Engineer: The target is a bacterial VOC domain-containing protein, with this sequence: MIKEIVYELDPNHIGIIIPCEIKNKIEKDSGNFFVEDKIQGVSVCFVWDESMNIFKEYITQEGRAKNYKLGYNHICFDIDTHHEMRKLHKKILKSRLGVRLTLPEPSPTKQCNIVTFYKILGLGIVEFNILD

The starting minibinder is: SKEELRQRIIFNLFVLFKSLIPIGGKNKALAEDLIEQIMDFLKVAKENGLDVEEILREVKEKLERS

A model of the two together, with the target as the first chain:
């Protein structure tokens, strides 16, 4: 089952859409700074969440994210190689449970390498970070 | 089931069209990939005896409400 296969992968982060007004509070509380993603027209800040044992990627509601709902947006999983990503892609499409939203492309952040986004029934928006 | 497949196709087409519309001419490679996925789902619908015209009508209605 696709859900079981995806959840066997190592989580990288969860993406969270925030109002632009709280950027300074997040920077103060976390000690981290927002970095501009000029491609999508947003600012992002990665903050480690000790209770969930995962990074939170705070994303400002602007640019391409202007019409996104505030709060939880997506989960990102690491995948070892492009080969493994191609295998997973075929499984997702064959199952008819999801679609690819973006081609694999370099991430503008240091948290990820090559990223691709999917919409998967039952999981929502799922990002895969290809490590090789 | 045939009805379960139909609903999955409608959902996937809705997501693909919703993703395709705002691209315009800004990313040709992505647009082509989304269109290829759309065409693949329409082919699957036809091969499984589903009414493609009806499916597209339902997808259009969902897009208009979104």
């Amino acid at each position: 089952m696709i859900k079981e296969i995806v959840y066997e992968l190592d989580p990288n982060h969860i993406g969270i859409i925030i109002p632009c007004e709280i950027k300074n509070k997040i920077e103060k509380d976390s000690g981290n700074f927002f970095v501009e993603d000029k491609i999508q027209g947003v600012s992002v800040c990665f903050v480690w969440d000790e209770s969930m044992n995962i990074f939170k990627e705070y994303i400002t509601q602007e640019g391409r994210a202007k019409n996104y709902k505030l709060g939880y947006n997506h989960i990102c999983f690491d995948i070892d190689t492009h080969h493994e990503m191609r295998k997973l892609h075929k499984k997702i499409l064959k199952s008819r449970l999801g679609v690819r939203l973006t081609l694999p492309e370099p991430s503008p952040t240091k948290q990820c390498n090559i990223v691709t986004f999917y919409k998967i029934l039952g999981l929502g928006i799922v990002e895969f970070n290809i490590l090789d | 089931s045939k009805e379960e497949l139909r609903q999955r196709i409608i959902f996937n087409l809705f997501v693909l069209f919703k993703s395709l519309i705002p691209i315009g001419g800004k990313n040709k490679a992505l647009a082509e990939d989304l269109i290829e996925q759309i065409m693949d789902f329409l082919k699957v619908a036809k091969e499984n005896g589903l009414d493609v015209e009806e499916i597209l009508r339902e997808v259009k209605e969902k897009l208009e409400r979104s």

Analyst: However believable they seem, the structures and binding effects here are all computed, not measured.

Engineer: What do p.Arg8Lys and p.Leu16Phe do in the binder's first helix?

Analyst: They are predicted to impair binding severely. Arg8 hydrogen-bonds to the target's Ser95 backbone and packs against its Arg96 and Leu97, while Leu16 rests on target Val99. The variant has no reliable pose, so its contacts are unknown.

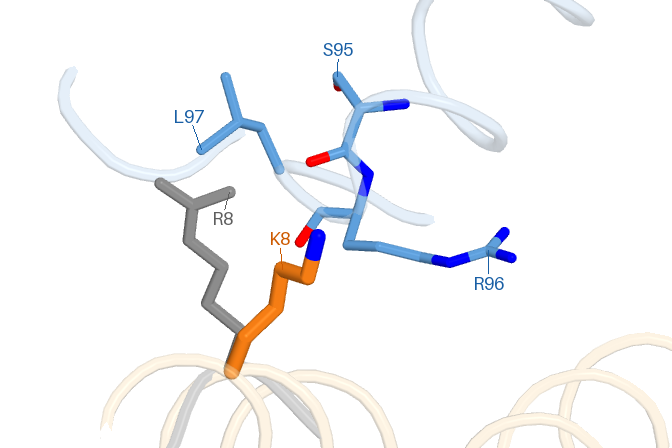
p.Arg8Lys on the earlier pose near target Ser95, Arg96 and Leu97, with the old side chain gray, the new orange and target residues blue. These views use one predicted model apiece and draw its polar contacts as dashes; only those that persist from model to model count as bonds in the text.

Engineer: And p.Arg8Lys with p.Glu54Ser, in the third helix?

Analyst: This design is predicted to bind more weakly. Lys8 trades arginine's contacts for packing on target Leu121, and neither residue at 54 steadily touches the target. The lost hydrogen bond may matter, but the mutations aren't separated.

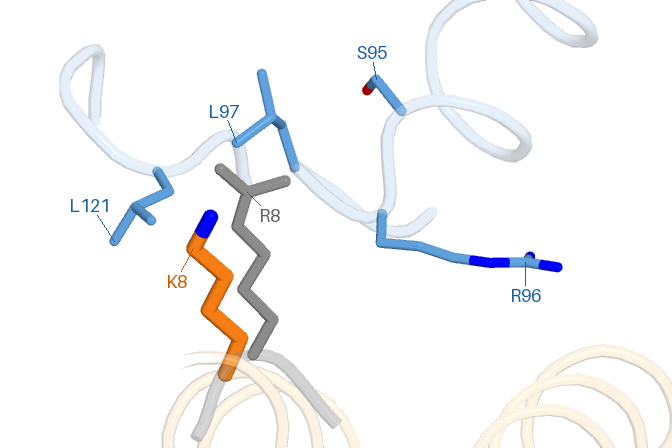
p.Arg8Lys beside target Ser95, Arg96, Leu97 and Leu121.

Engineer: What about p.Phe11Arg in the first helix and p.Val44Leu in the second?

Analyst: Expect reduced affinity. Phe11 lies against target Lys119, whereas Arg11 meets target Leu121 instead, perhaps because like charges repel. Leu44 packs on target Arg96, as valine does.

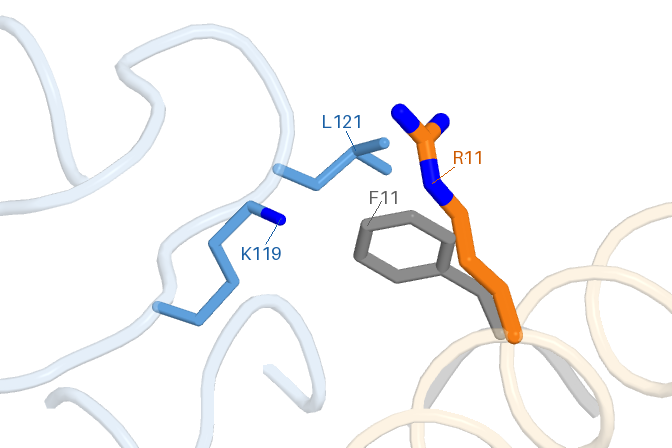
p.Phe11Arg with target Lys119 and Leu121.

Engineer: How do p.Leu30Asn and p.Phe41Asn fare, both in the second helix?

Analyst: They are predicted to boost binding greatly, making this the best design so far. Leu30 packs on target Thr102, while Asn30 hydrogen-bonds to the target's Leu103 backbone. Phe41 covers target Arg96 and Val99; Asn41 only grazes Arg96.

Elsewhere, binder Asp40 gains a salt bridge to target Arg96, and binder Phe11 and Asn12 reach target Ile120 and Gly98, respectively. Losing the bulky ring may let the helices settle better, though neither mutation can take sole credit.

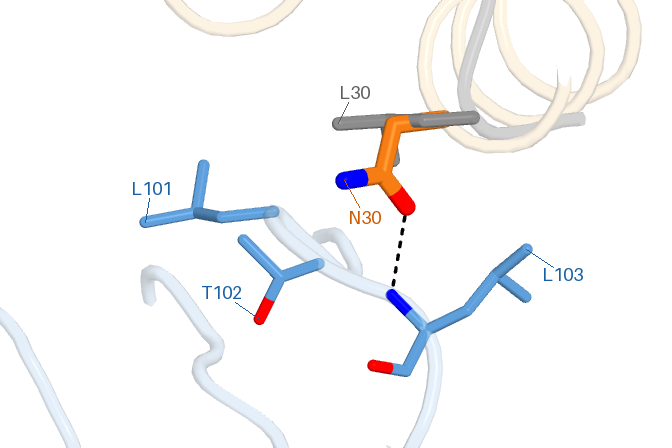
p.Leu30Asn alongside target Leu101, Thr102 and Leu103.

Engineer: Keeping both asparagines, what if we add p.Arg8Asn and p.Asn12Glu?

Analyst: The pair is predicted to be strongly deleterious. Asn8 touches only target Arg96, losing the bond to Ser95. Glu12 forms a salt bridge with that arginine but gives up asparagine's hydrogen bond to its backbone. Binder Asp40 loses its own bridge, and Phe11 leaves target Lys119 and Ile120. The new charge pair apparently cannot repay those losses.

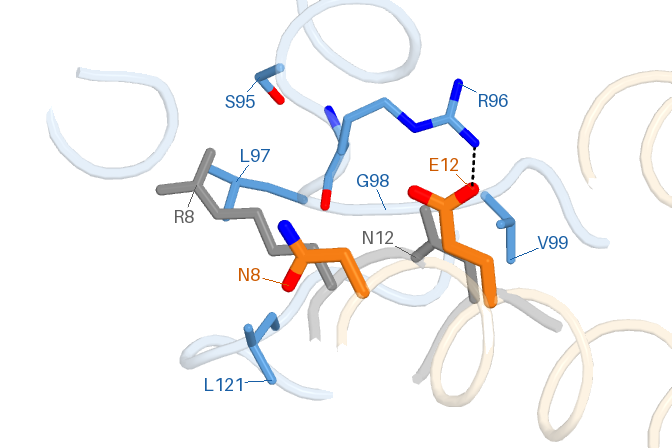
p.Asn12Glu and p.Arg8Asn with target Ser95, Arg96, Gly98 and Val99.

Engineer: And p.Asn12Asp with p.Leu34Phe?

Analyst: Predicted binding is far weaker, with no dependable pose. Asn12's amide can donate a hydrogen bond to the target's Arg96 backbone, which aspartate cannot. Leu34, in the second helix, only brushes target Arg100 and Leu101, but a ring might crowd that spot.

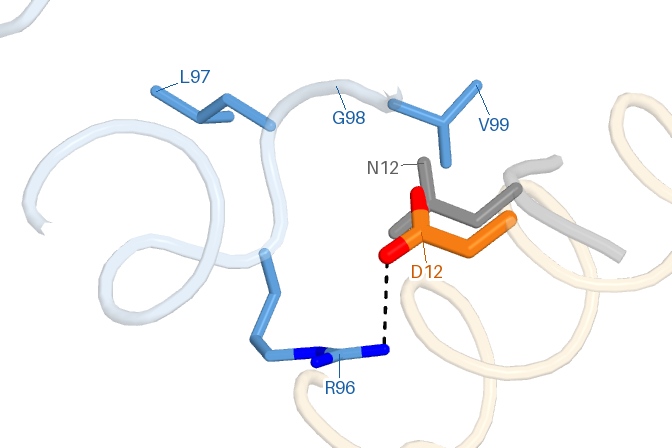
p.Asn12Asp near target Arg96, Gly98 and Val99.

Engineer: What happens with p.Leu16Met and p.Leu34Ile?

Analyst: Affinity is expected to fall sharply. Met16 still packs on target Val99, and Ile34 still skims target Arg100 and Leu101. The pose shifts, but the contacts don't explain the loss.

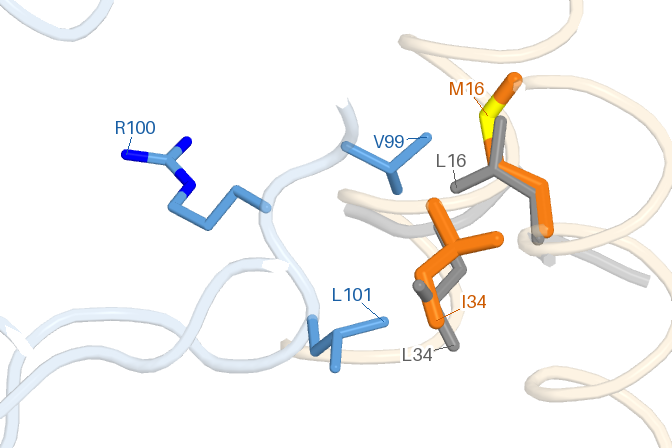
p.Leu16Met and p.Leu34Ile with target Val99, Arg100 and Leu101.

Engineer: How about p.Arg8Lys with p.Asn41Asp?

Analyst: They are predicted to diminish binding greatly. Arg8 holds the target's Ser95 backbone, and Asn41 sits at the edge of target Arg96. An acid might seem to suit that neighbor, but no trustworthy pose emerges to show what either replacement does.

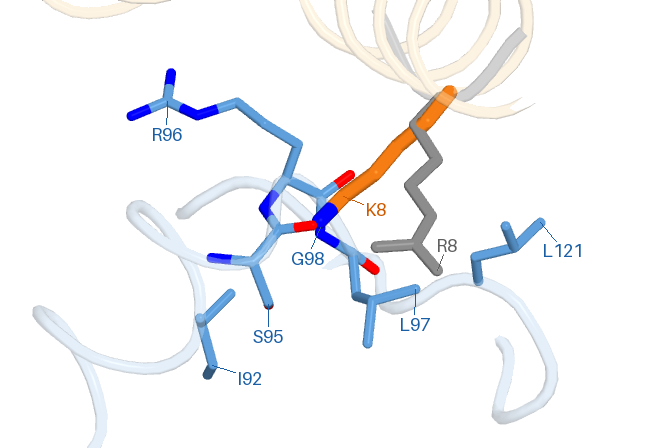
p.Arg8Lys laid onto the earlier pose by target Ser95, Arg96 and Leu97.

Engineer: What of p.Asp33Asn and p.Asp40Glu in the second helix?

Analyst: This design is predicted to bind much more weakly, and its placement is uncertain. Asp33 and Asp40 form salt bridges with target Arg100 and Arg96, respectively. Asparagine removes one charge and glutamate extends the other, so both pairings could suffer.

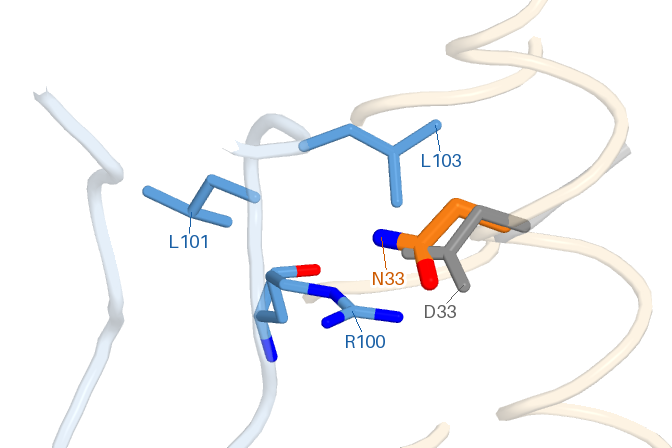
p.Asp33Asn laid onto the earlier pose by target Arg100, Leu101 and Leu103.

Engineer: And p.Arg8Lys alongside p.Ala29Arg?

Analyst: A large drop in affinity is predicted, again without a credible pose. Besides altering the link to target Ser95, this replaces a second-helix alanine that hardly reaches target Leu103. A long cation may be unwelcome on this already basic stretch of target.

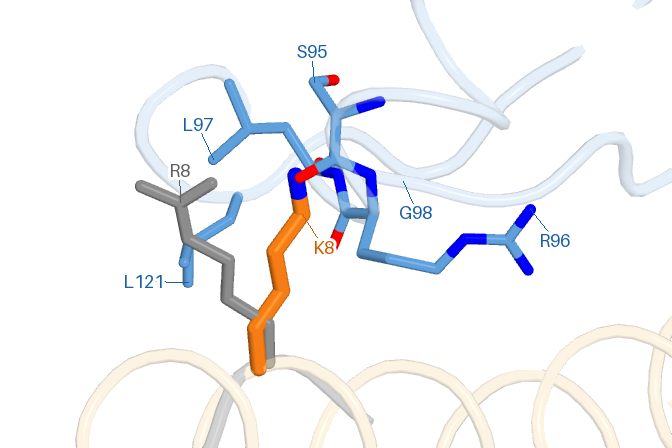
p.Arg8Lys laid onto the earlier pose near target Ser95, Arg96 and Leu97.

Engineer: What do p.Arg8Leu and p.Val15Phe give?

Analyst: They are predicted to impair binding heavily, and no pose is convincing. Leucine's side chain cannot hydrogen-bond to target Ser95. Val15, in the first helix, fits against target Val99 and Lys119, where phenylalanine may be too large.

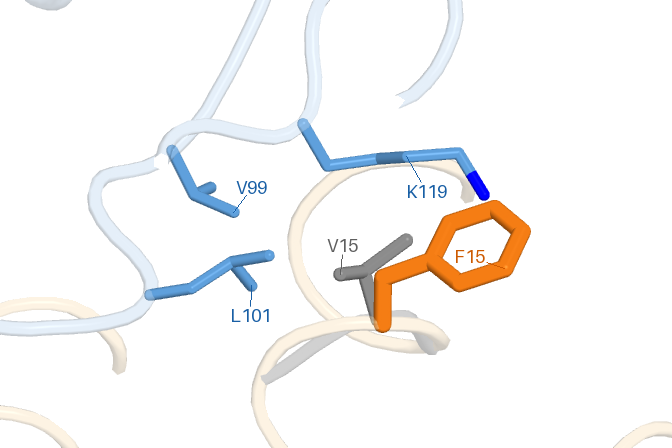
p.Val15Phe laid onto the earlier pose by target Val99, Leu101 and Lys119.

Engineer: How does p.Arg8Val with p.Val44Ser compare?

Analyst: It is expected to reduce affinity substantially. Val8 keeps only the packing on target Arg96, while Ser44 swaps packing for a hydrogen bond to that residue. Binder Phe11 loses target Ile120, binder Asn12 loses target Gly98, and Asn30's bond moves from the target's Leu103 backbone to Leu101. The first helix seems less well seated.

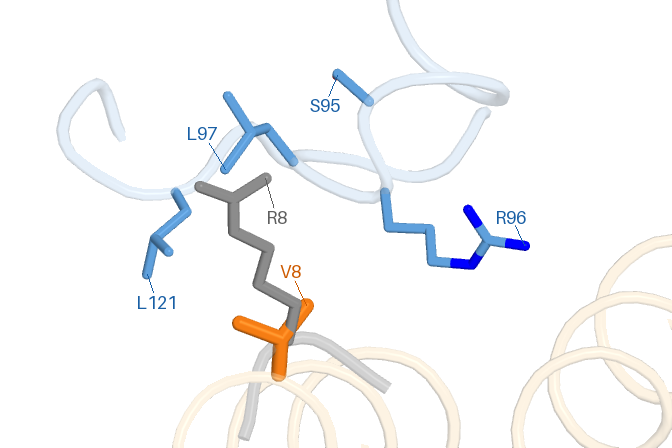
p.Arg8Val with target Ser95, Arg96, Leu97 and Leu121.

Engineer: And p.Asn12Ser with p.Asp33Leu?

Analyst: Much weaker binding is predicted. The shorter Ser12 loses the backbone hydrogen bond and scarcely reaches target Arg96, Gly98 and Val99. Leu33 packs on target Arg100, Thr102 and Leu103 but cannot form aspartate's salt bridge. Extra packing seems a poor trade for those two polar links.

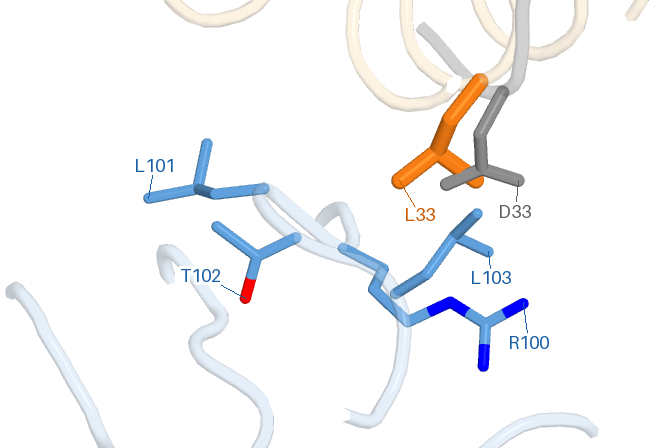
p.Asp33Leu among target Arg100, Leu101, Thr102 and Leu103.

Engineer: What about p.Leu16Met with p.Asn41Arg?

Analyst: That is predicted to be highly deleterious, leaving the pose unresolved. Arg41 would put positive charge near target Arg96, replacing a light contact. Methionine, replacing leucine over target Val99, also appears in an earlier losing design, so either could be responsible.

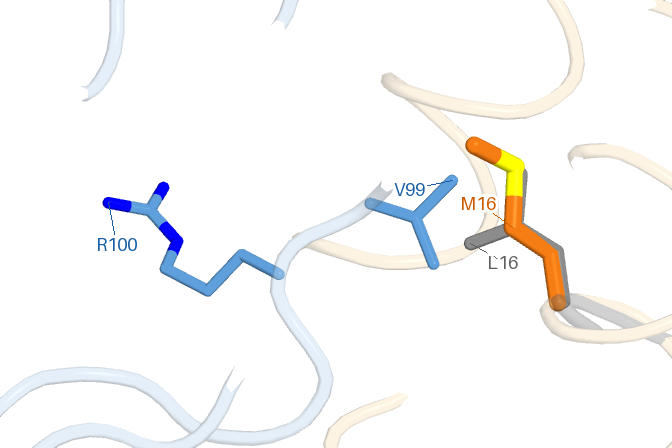
p.Leu16Met laid onto the earlier pose by target Val99 and Arg100.

Engineer: And p.Arg8Lys with p.Lys18Glu, both in the first helix?

Analyst: These are predicted to improve binding, giving a new best design so far. Here Lys8 keeps arginine's bond to the target's Ser95 backbone and its packing on Arg96 and Leu97. Binder Asn41 gains a hydrogen bond to target Arg96, and Asn30 switches from the target's Leu103 backbone to Leu101.

Neither residue at 18 makes steady target contact, though glutamate may suit the basic surface from a distance. Lysine at 8 can work, so its earlier losses may depend on the accompanying residues.

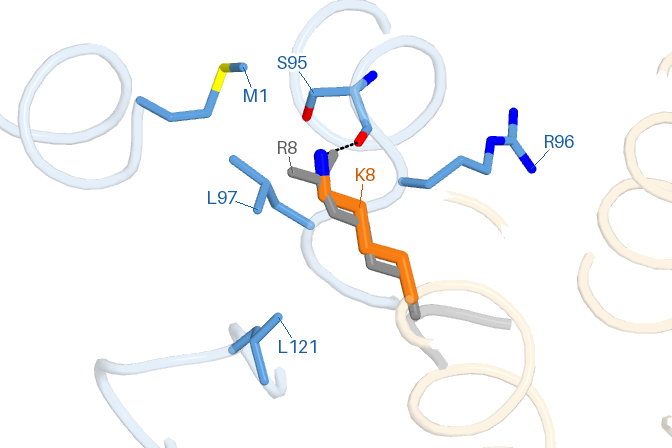
p.Arg8Lys with target Ser95, Arg96, Leu97 and Leu121.

Engineer: Carrying those forward, what do p.Val15Ala and p.Ser19Phe do?

Analyst: They are expected to enhance affinity, so this becomes the best design so far. Ala15 gives up target Val99 but stays against Lys119. One helical turn along, Ser19 hardly touches target Leu101, whereas Phe19 packs on both Leu101 and Thr102. The ring plausibly covers nonpolar surface that serine leaves open, although the two mutations aren't tested apart.

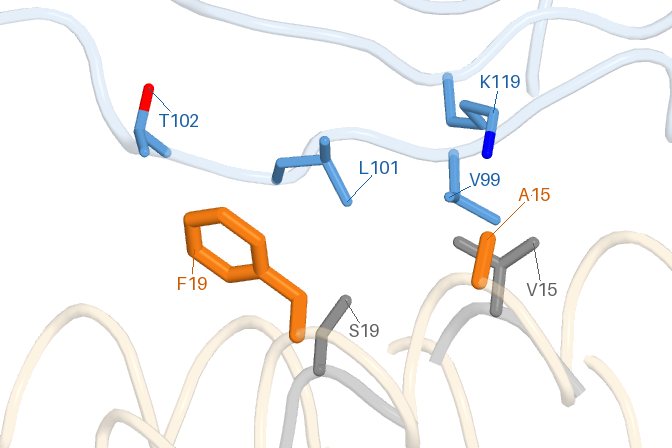
p.Val15Ala and p.Ser19Phe with target Val99, Leu101, Thr102 and Lys119.

Engineer: From there, what about p.Phe11Trp and p.Ala15Tyr?

Analyst: Binding is predicted to weaken drastically, with no reliable pose. Phe11 nestles against target Lys119, Ile120 and Leu121, and Ala15 also meets Lys119. Enlarging both may overfill that space, which fits the earlier loss with phenylalanine at 15.

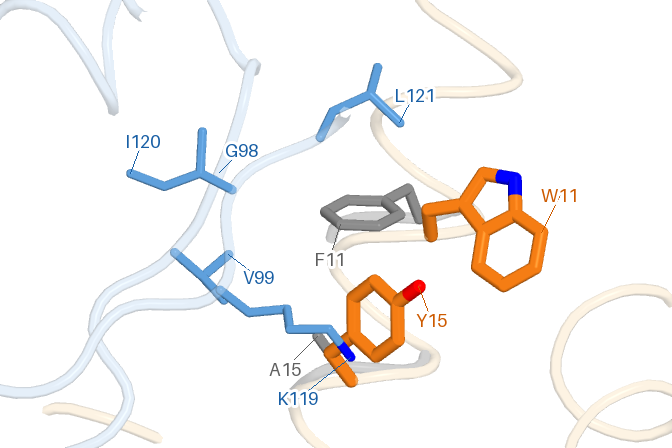
p.Ala15Tyr and p.Phe11Trp laid onto the earlier pose by target Val99, Lys119, Ile120 and Leu121.

Engineer: Which design is best overall?

Analyst: The one carrying p.Arg8Lys, p.Val15Ala, p.Lys18Glu, p.Ser19Phe, p.Leu30Asn and p.Phe41Asn. It has a confidently modelled interface and is predicted to bind far more tightly than the start: SKEELRQKIIFNLFALFEFLIPIGGKNKANAEDLIEQIMDNLKVAKENGLDVEEILREVKEKLERS

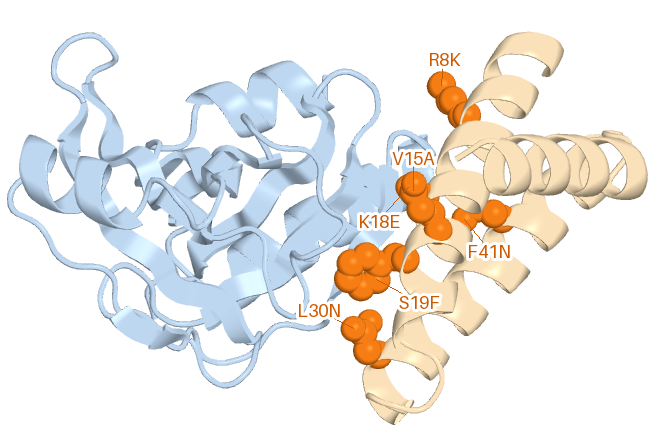
The final complex, with the target pale blue, the binder pale orange and side chains that differ from the start as orange spheres.

Engineer: So what does this target want from a binder?

Analyst: The predictions favor two helices lying along the target from Ser95 to Leu103, with polar side chains bonding to its backbone. On the binder, that means a long donor, lysine or arginine, at 8 for Ser95, Asn12 for Arg96 and Gly98, Asn30 for Leu101, and Gln37 for Arg100. Binder Asp33 and Asp40 pair with target Arg100 and Arg96.

Nonpolar packing completes the fit: binder Phe11 on target residues 119 to 121, Leu16 on Val99, Phe19 and Leu34 on Leu101, and Leu5, Ile9 and Val44 on Arg96. Binder position 15 does best small, and 41 as a modest, neutral polar residue.

The predictions discourage short or nonpolar side chains at 8, replacing Asn12 or Asp33, large rings at 15, charge at 41, and arginine at 11 or 29. Since every mutation comes paired with another, these preferences remain inferences.